# Substitutions in a nanobody against a beta-lactamase hydrolase-like protein

The target was the beta-lactamase hydrolase-like protein phosphatase-like domain-containing protein from Hyphomicrobiales.

Target sequence: MNINRIADDFAVSPQISPEDVAAVKAAGYKSIICNRPDGEDMGQPEAEIIARAAEAAGLPFRHIPVVSGNITMNDLTDMAAALKELPGPVFAYCRSGGRCTNLYGAIRDRGL

Starting nanobody, numbered sequentially: EVQLVESGGGLVQAGGSLRLSCVASGINYVIIEQAWYRQPPGNERDWVATIKFSSTKYADSVKGRFTVSRDNAKNTLYLQMNSLEPEDTATYYCWDKQADIWGQGTLVTVSS

This is the structural model for those sequences.
């Protein structure tokens, strides 16, 4: 499992499995965000499956689905609120980590 | 409908400066990555500069002379062109990566 740390308090990753949640916790992350809509690829774990694994491990979980290539201001507002509410450091995933990275960058760029 | 409109082109003496603008309208997404391209007369469209958040990249031929920037509040992309050379004569286009759209172009003519 590859964890891309892009800030002291924020890291991104490609799609994870429920089994990966233990490694996320062991790496010191305190919450998980999924930025991937369900049903993008065949065999993709539903966000709820990852959410249940996270809750069982004691990690708060948030599903903030973002359409690839179409980040909206509502997406930024929802993500910024989650980053303020959730215990850090935060681990976010989507298909490749790219949407998570762009969300974080856009929040920083706009001072949110 | 998303539109990009370039302006600021014109006739300028070699060694002079111009500032190009590209205004985006009708957007329903957060602008993340945009670029300037140019098409010299009778030639193909060449990449000039890219901006993604605070990160900028430049073609070798314009490094140190051109600066790309963006004003998110105005949805405006800029290209500051200094020390212009006759070889910089071209129609300049802005490009938005998320929508994969181009502006109509603005002509820059650099006379010796």
């Amino acid at each position: 499992m590859n964890i891309n740390r892009i800030a002291d308090d924020f890291a991104v990753s490609p799609q994870i499995s429920p089994e990966d949640v233990a490694a996320v916790k062991a790496a010191g992350y305190k919450s998980i965000i999924c930025n991937r809509p369900d049903g993008e690829d065949m065999g993709q774990p539903e966000a709820e499956i990852i959410a249940r694994a996270a809750e069982a491990a004691g990690l708060p979980f948030r599903h903030i689905p973002v359409v690839s290539g179409n980040i909206t201001m509502n997406d930024l507002t929802d993500m910024a609120a989650a980053l303020k509410e959730l215990p850090g450091p935060v681990f976010a995933y989507c298909r490749s980590g790219g949407r998570c990275t762009n969300l974080y960058g856009a929040i920083r760029d706009r001072g949110l | 409908e998303v539109q990009l409109v370039e302006s600021g082109g014109g006739l300028v003496q070699a060694g002079g400066s111009l500032r190009l603008s590209c205004v985006a309208s009708g957007i329903n997404y957060v602008i993340i990555e945009q670029a300037w391209y140019r098409q010299p007369p009778g030639n193909e469209r060449d990449w000039v500069a890219t901006i993604k958040f605070s990160s900028t990249k430049y073609a070798d031929s314009v490094k140190g002379r051109f600066t790309v920037s963006r004003d998110n509040a105005k949805n405006t992309l800029y290209l500051q062109m200094n020390s212009l050379e006759p070889e910089d004569t071209a129609t300049y286009y802005c490009w938005d990566k998320q929508a994969d759209i181009w502006g109509q172009g603005t002509l820059v003519t650099v006379s010796s």

All the structures and binding effects that follow were computed rather than measured.

## 1. V30L

V30L, in the binder's CDR1, was predicted to strongly disfavor binding. V30 had made a backbone-to-backbone hydrogen bond with target I71 and nestled against I71, T72, M73 and L76. With leucine, no reliable complex emerged. Leucine branches farther from the backbone, so this greasy patch may be particular about shape.

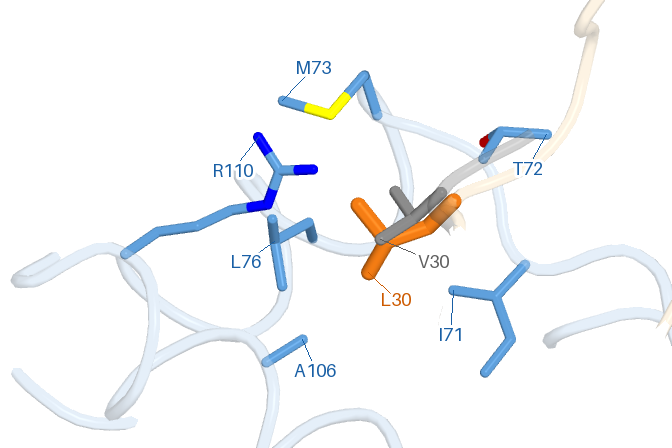
V30L beside target I71, T72, M73 and L76, with the old side chain gray, the new one orange and the target's residues blue. The close-ups each come from a single predicted structure, whose polar contacts are dashed; the discussion ignores those that don't recur across predictions.

## 2. N28S+V30I+F53R

Variant N28S+V30I+F53R was predicted to lower affinity sharply, and its placement became uncertain. Binder N28 had only grazed target N70 and T72, but F53, in CDR2, had lain along target N102, G105, A106 and D109. Trading that ring for a charge was a plausible cause, though we could not separate the substitutions.

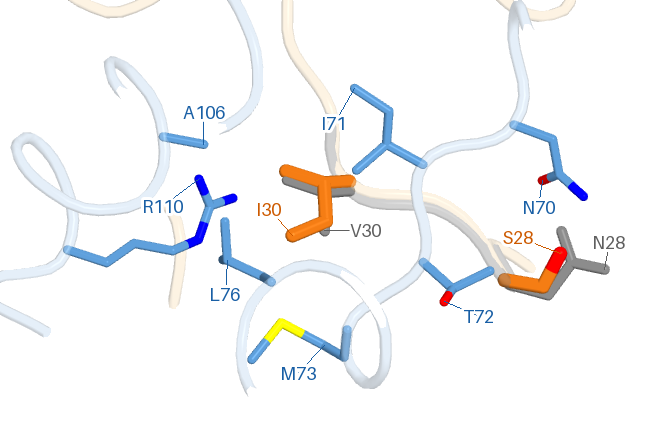
V30I and N28S near target N70, I71, T72, M73 and L76.

## 3. K52Q

After K52Q, predicted binding deteriorated badly. This CDR2 lysine had hydrogen-bonded to target N102. Glutamine can also donate hydrogen bonds, yet it gave no dependable pose, perhaps because it is shorter and uncharged.

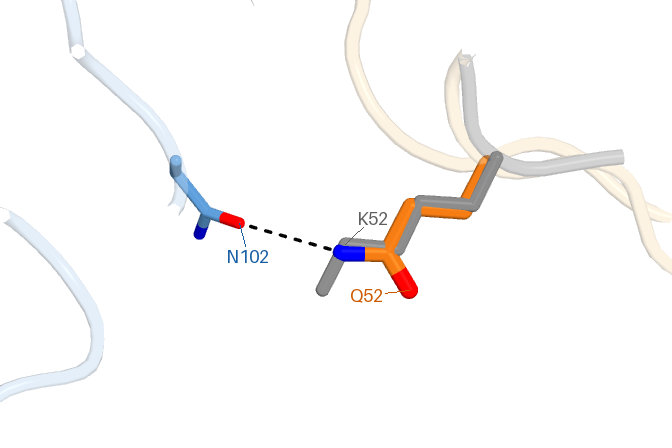
K52Q with target N102.

## 4. N28E

With N28E, predicted binding was preserved. Glutamate merely brushed target T72, so this edge of CDR1 apparently had room for a charge. The starting design remained our reference.

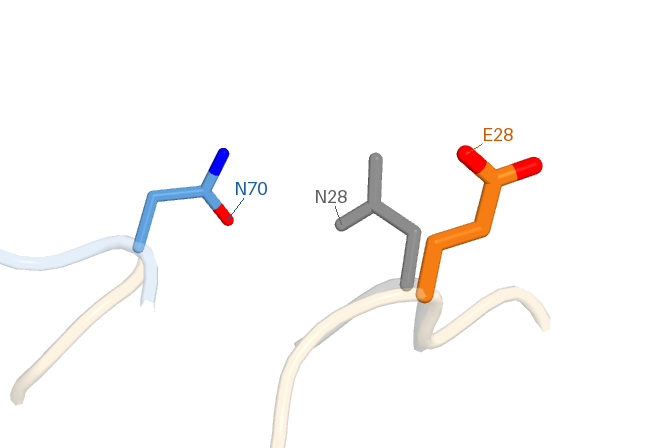
N28E near target N70.

## 5. A99G

For A99G, predicted binding was stronger, making this the best design so far. Neither residue at this CDR3 position held on to the target. Next door, however, binder Q98 now met target G69 and hydrogen-bonded to the backbone of N70 and I71. Glycine's flexibility may have let the loop settle differently.

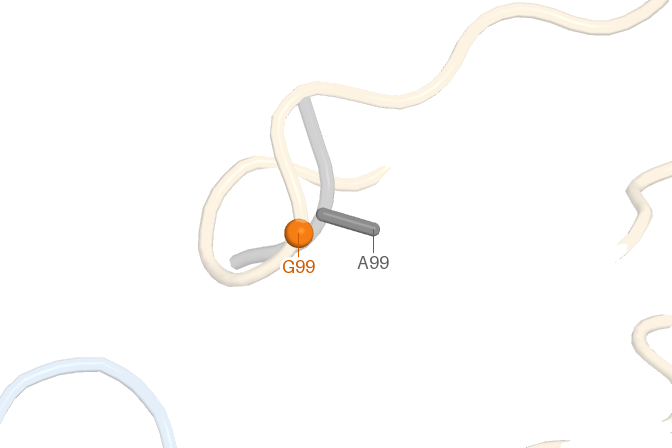
A99G, with no target residue close enough to draw.

## 6. V30S

V30S, made on the A99G design, was predicted to weigh heavily against binding. The model could no longer place the binder with confidence. A small, polar serine presumably left the hydrophobic side chains of target I71, M73 and L76 poorly covered.

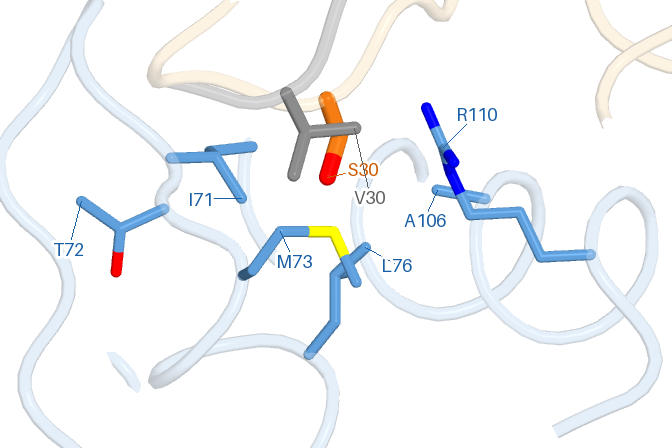
V30S facing target I71, T72, M73 and L76.

## 7. Y29R

Variant Y29R came out as affinity-enhancing in the prediction, and we carried it forward with A99G. In CDR1, arginine leaned on target N70 just as tyrosine had, while binder Q98 lost its recent contacts. The contacts did not explain the gain, but they suggested that those Q98 hydrogen bonds were dispensable.

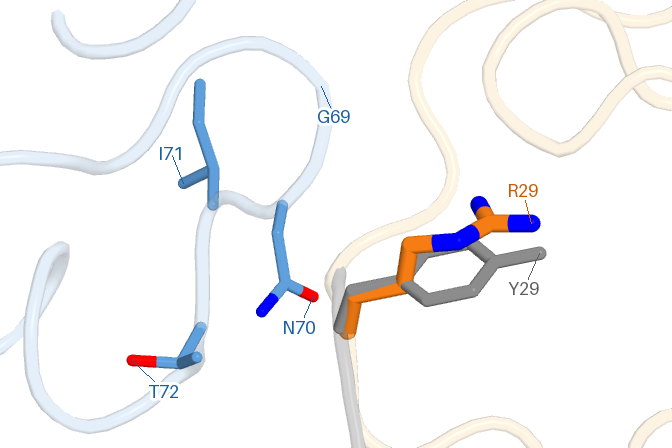
Y29R alongside target G69, N70, I71 and T72.

## 8. R29Y+I31P+K97Y

Modelled binding deteriorated after R29Y+I31P+K97Y. The restored tyrosine still met target N70, and binder Q98 returned to target G69. Proline grazed target R110, where I31 had made no lasting contact, and CDR3 position 97 stayed unengaged. Undoing Y29R could have accounted for the loss, though the other substitutions might have contributed.

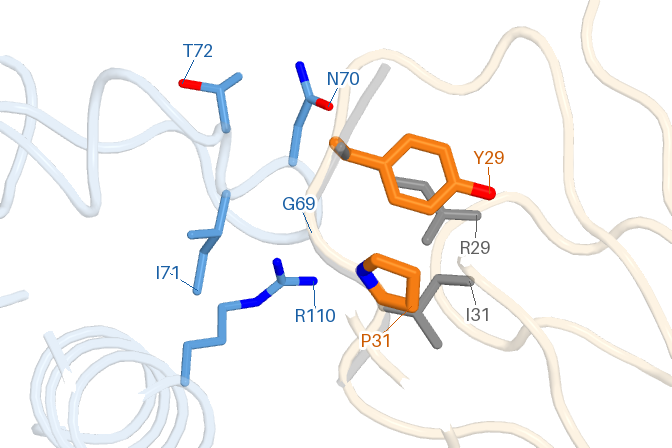
R29Y and I31P with target G69, N70, I71, T72 and R110.

## 9. V30S

With V30S, now on the Y29R+A99G design, predicted binding was greatly diminished. Again no convincing complex formed. Arginine next door evidently could not make up for valine's hydrophobic contact with target I71, M73 and L76.

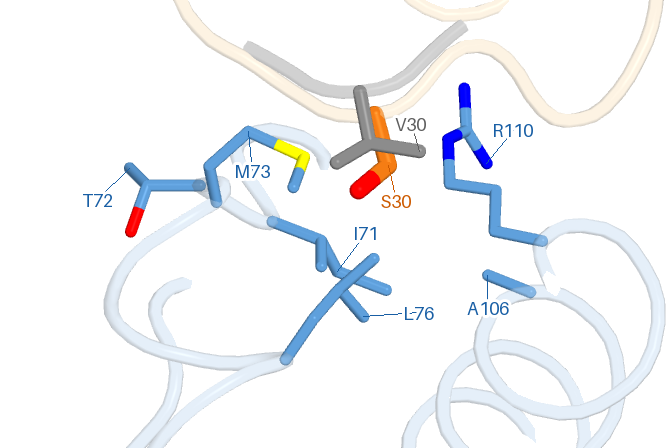
V30S laid onto the earlier design's pose, beside target I71, T72, M73 and L76.

## 10. I32T

For I32T, predicted binding was far weaker than in the best design so far. This CDR1 isoleucine had rested against target N102, whereas threonine scarcely reached N102 or I71. The position seemed to need nonpolar bulk, even beside a polar target residue.

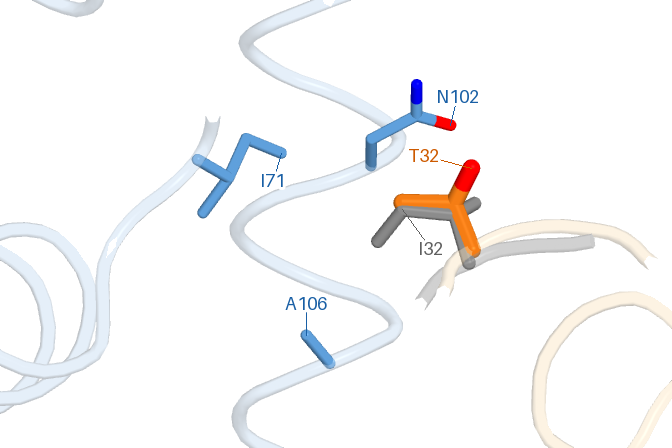
I32T with target I71, N102 and A106.

## 11. R29Y+V30F+F53Y

R29Y+V30F+F53Y was predicted to strongly disfavor binding, and left no trustworthy pose. Given what leucine had done at binder position 30, we could suspect that phenylalanine crowded target I71, M73 and L76. The tyrosines might have shared the blame.

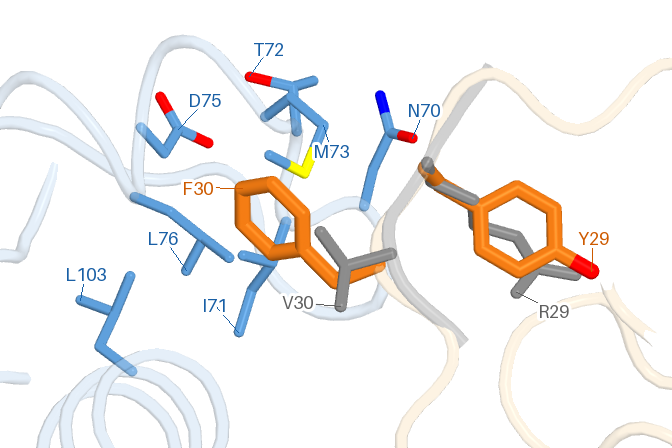
V30F and R29Y laid onto the earlier design's pose, near target N70, I71, M73 and L76.

## 12. F53I

Variant F53I was modelled as markedly affinity-lowering. Isoleucine kept contact with target G105 and A106 but missed N102 and D109. Binder K52 also lost its hydrogen bond to N102, and V30 slipped off target M73. Hydrophobicity alone seemed insufficient: glycine and alanine leave a flat helix face that suits a broad ring.

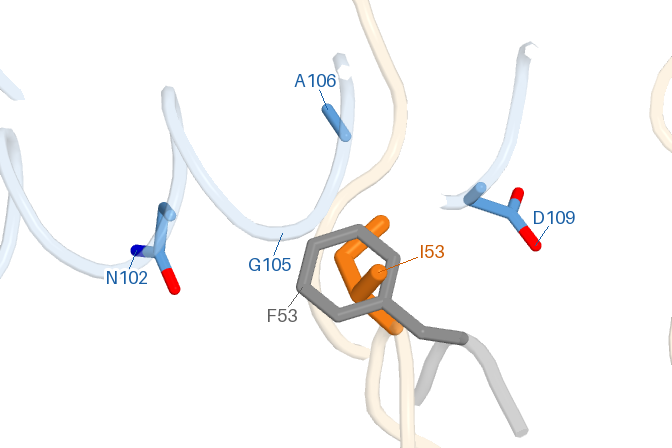
F53I against target N102, G105, A106 and D109.

## 13. R29Y+I32L+K52Y

After R29Y+I32L+K52Y, computed binding fell steeply. Y29 still touched target N70, L32 touched target N102, and Y52 retained the hydrogen bond to N102. Binder Q98 even regained its contacts with the target loop. F53, however, lost N102, so the bulkier neighbor at 52 may have displaced it, although that effect was not isolated.

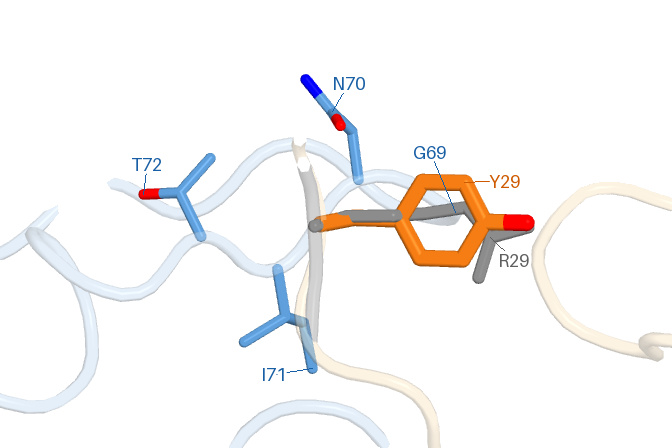
R29Y beside target G69, N70, I71 and T72.

## 14. N28D

With N28D, predicted binding held steady, and we stayed with Y29R+A99G. Aspartate gave up a faint contact with target T72. As with glutamate, binder position 28 appeared to contribute little.

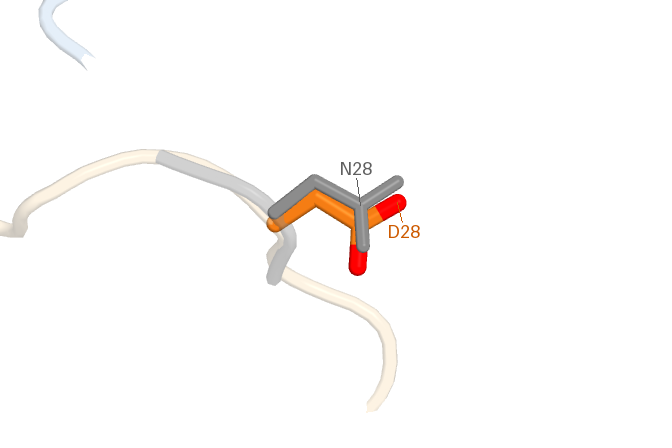
N28D, with no target residue within drawing range.

## 15. R29S+V30I+F53M

For R29S+V30I+F53M, predicted binding was much weaker than in the best design so far. Serine hydrogen-bonded to target N70, I30 kept all of valine's contacts, and binder Q98 reached target G69 and I71. Methionine covered target N102, G105 and D109 but missed A106. Losing the ring or the arginine therefore looked a likelier cause than V30I.

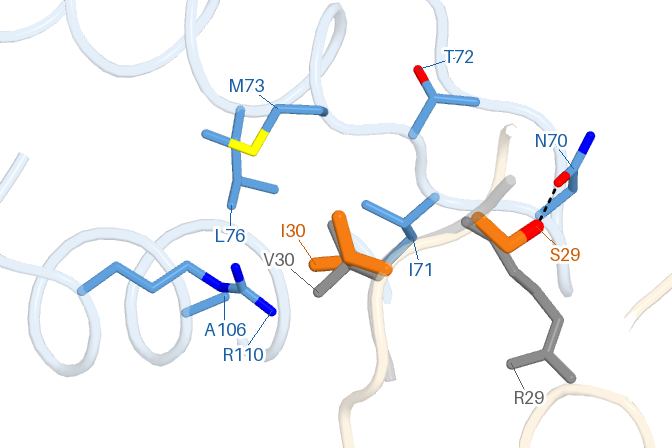
V30I and R29S near target N70, I71, T72, M73 and L76.

## 16. N28D+I31F+F53Y

N28D+I31F+F53Y was predicted to disfavor binding. D28 skimmed target I71, T72 and M73, and F31 found no steady partner. Y53 held target G105 and D109 but let go of N102 and A106.

The hydrogen bonds from binder K52 to target N102 and from framework N72 to target D109 disappeared, while binder R29 and Q98 gained backbone bonds on the target loop. Tyrosine's hydroxyl may have nudged the binder off the helix, but F53Y was never tested alone.

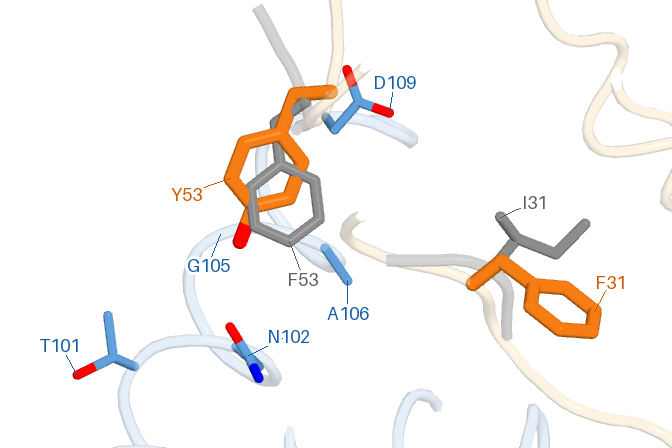
F53Y and I31F with target T101, N102, G105, A106 and D109.

## 17. R29I

Variant R29I was predicted to lower affinity. Position 29 left target N70, and its backbone hydrogen-bonded to target R110 instead. Binder N28, I32 and Q98 picked up contacts, but V30 lost its backbone bond to target I71. CDR1 had apparently shifted, sacrificing that anchor.

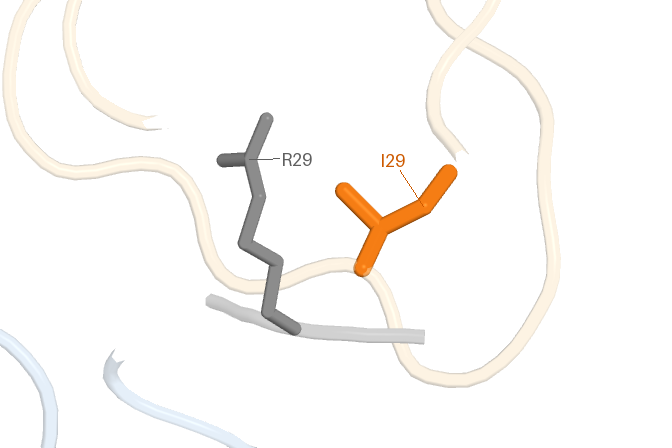
R29I, with the old binder laid onto the new pose and no target residue close enough to draw.

## 18. V30I+I32L+Q98T

Predicted binding improved after V30I+I32L+Q98T, which became the best design so far. I30 kept the backbone bond to target I71 and lay against I71, M73 and L76, though no longer T72. Like valine, isoleucine branches right beside the backbone, which may explain its fit. L32 maintained contact with target N102, and T98 settled against target G69, which glutamine had only brushed. No substitution could be credited individually.

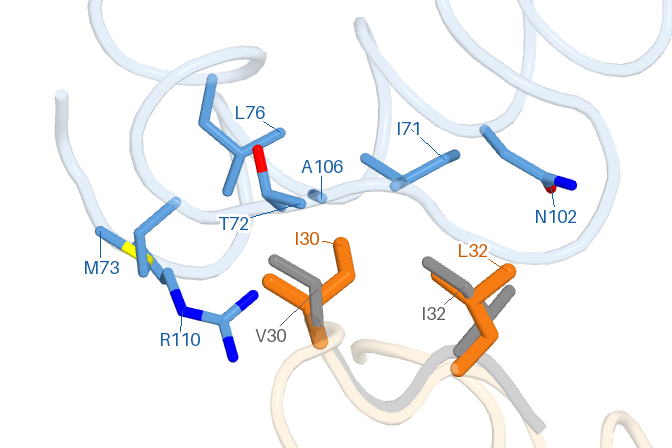
V30I and I32L among target I71, M73, L76, N102 and A106.

## 19. F53S

With F53S, predicted binding was severely diminished. Serine touched only target G105, leaving N102, A106 and D109 without the ring's cover. It was probably far too small to span this helix face.

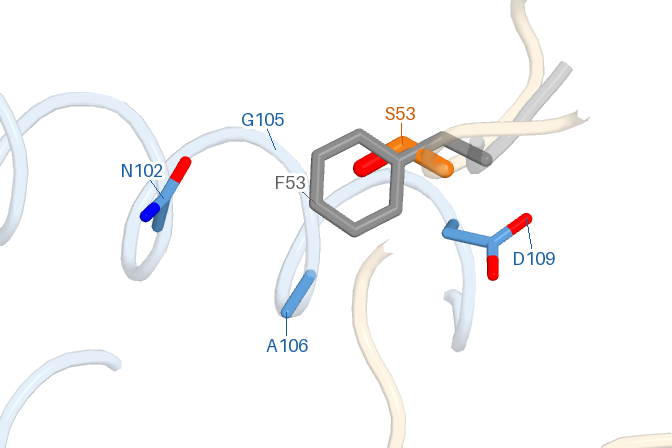
F53S opposite target N102, G105, A106 and D109.

## What the predictions favored

The best design overall was variant 18, carrying Y29R+V30I+I32L+Q98T+A99G. It was predicted to bind far better than the start, with a confidently modelled interface.

Final sequence: EVQLVESGGGLVQAGGSLRLSCVASGINRIILEQAWYRQPPGNERDWVATIKFSSTKYADSVKGRFTVSRDNAKNTLYLQMNSLEPEDTATYYCWDKTGDIWGQGTLVTVSS

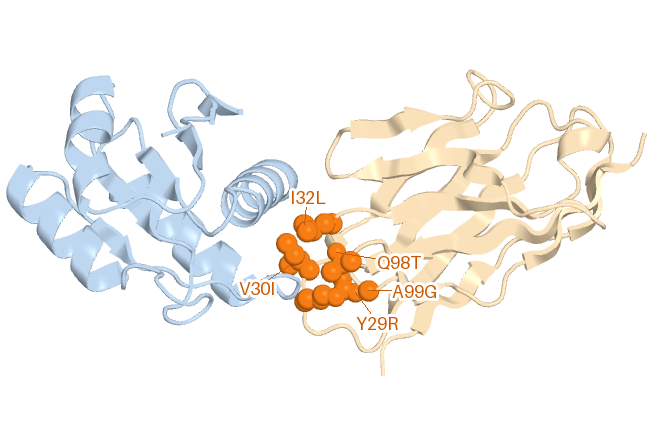
The final complex, with the target pale blue, the binder pale orange and side chains differing from the start as orange spheres.

So what did this target want? Around its I71, M73 and L76, the predictions favored a beta-branched hydrophobic residue, valine or isoleucine, at binder position 30, with its backbone bonded to I71. On the helix from target N102 to D109, they favored phenylalanine at binder position 53. Around that ring, the best design had K52 bonded to target N102, a bulky aliphatic residue at 32, and framework N72 bonded to target D109 and resting on R110.

By the target's G69 and N70, the predictions preferred arginine at binder position 29 and glycine at 99, and accommodated threonine at 98. Position 28 tolerated acidic residues.

They argued against leucine or serine at 30, threonine at 32, glutamine at 52 and isoleucine at 29, and every variant that replaced F53 fared worse. Extra hydrogen bonds to the target loop did not rescue predicted binding when the fit against the helix was disturbed.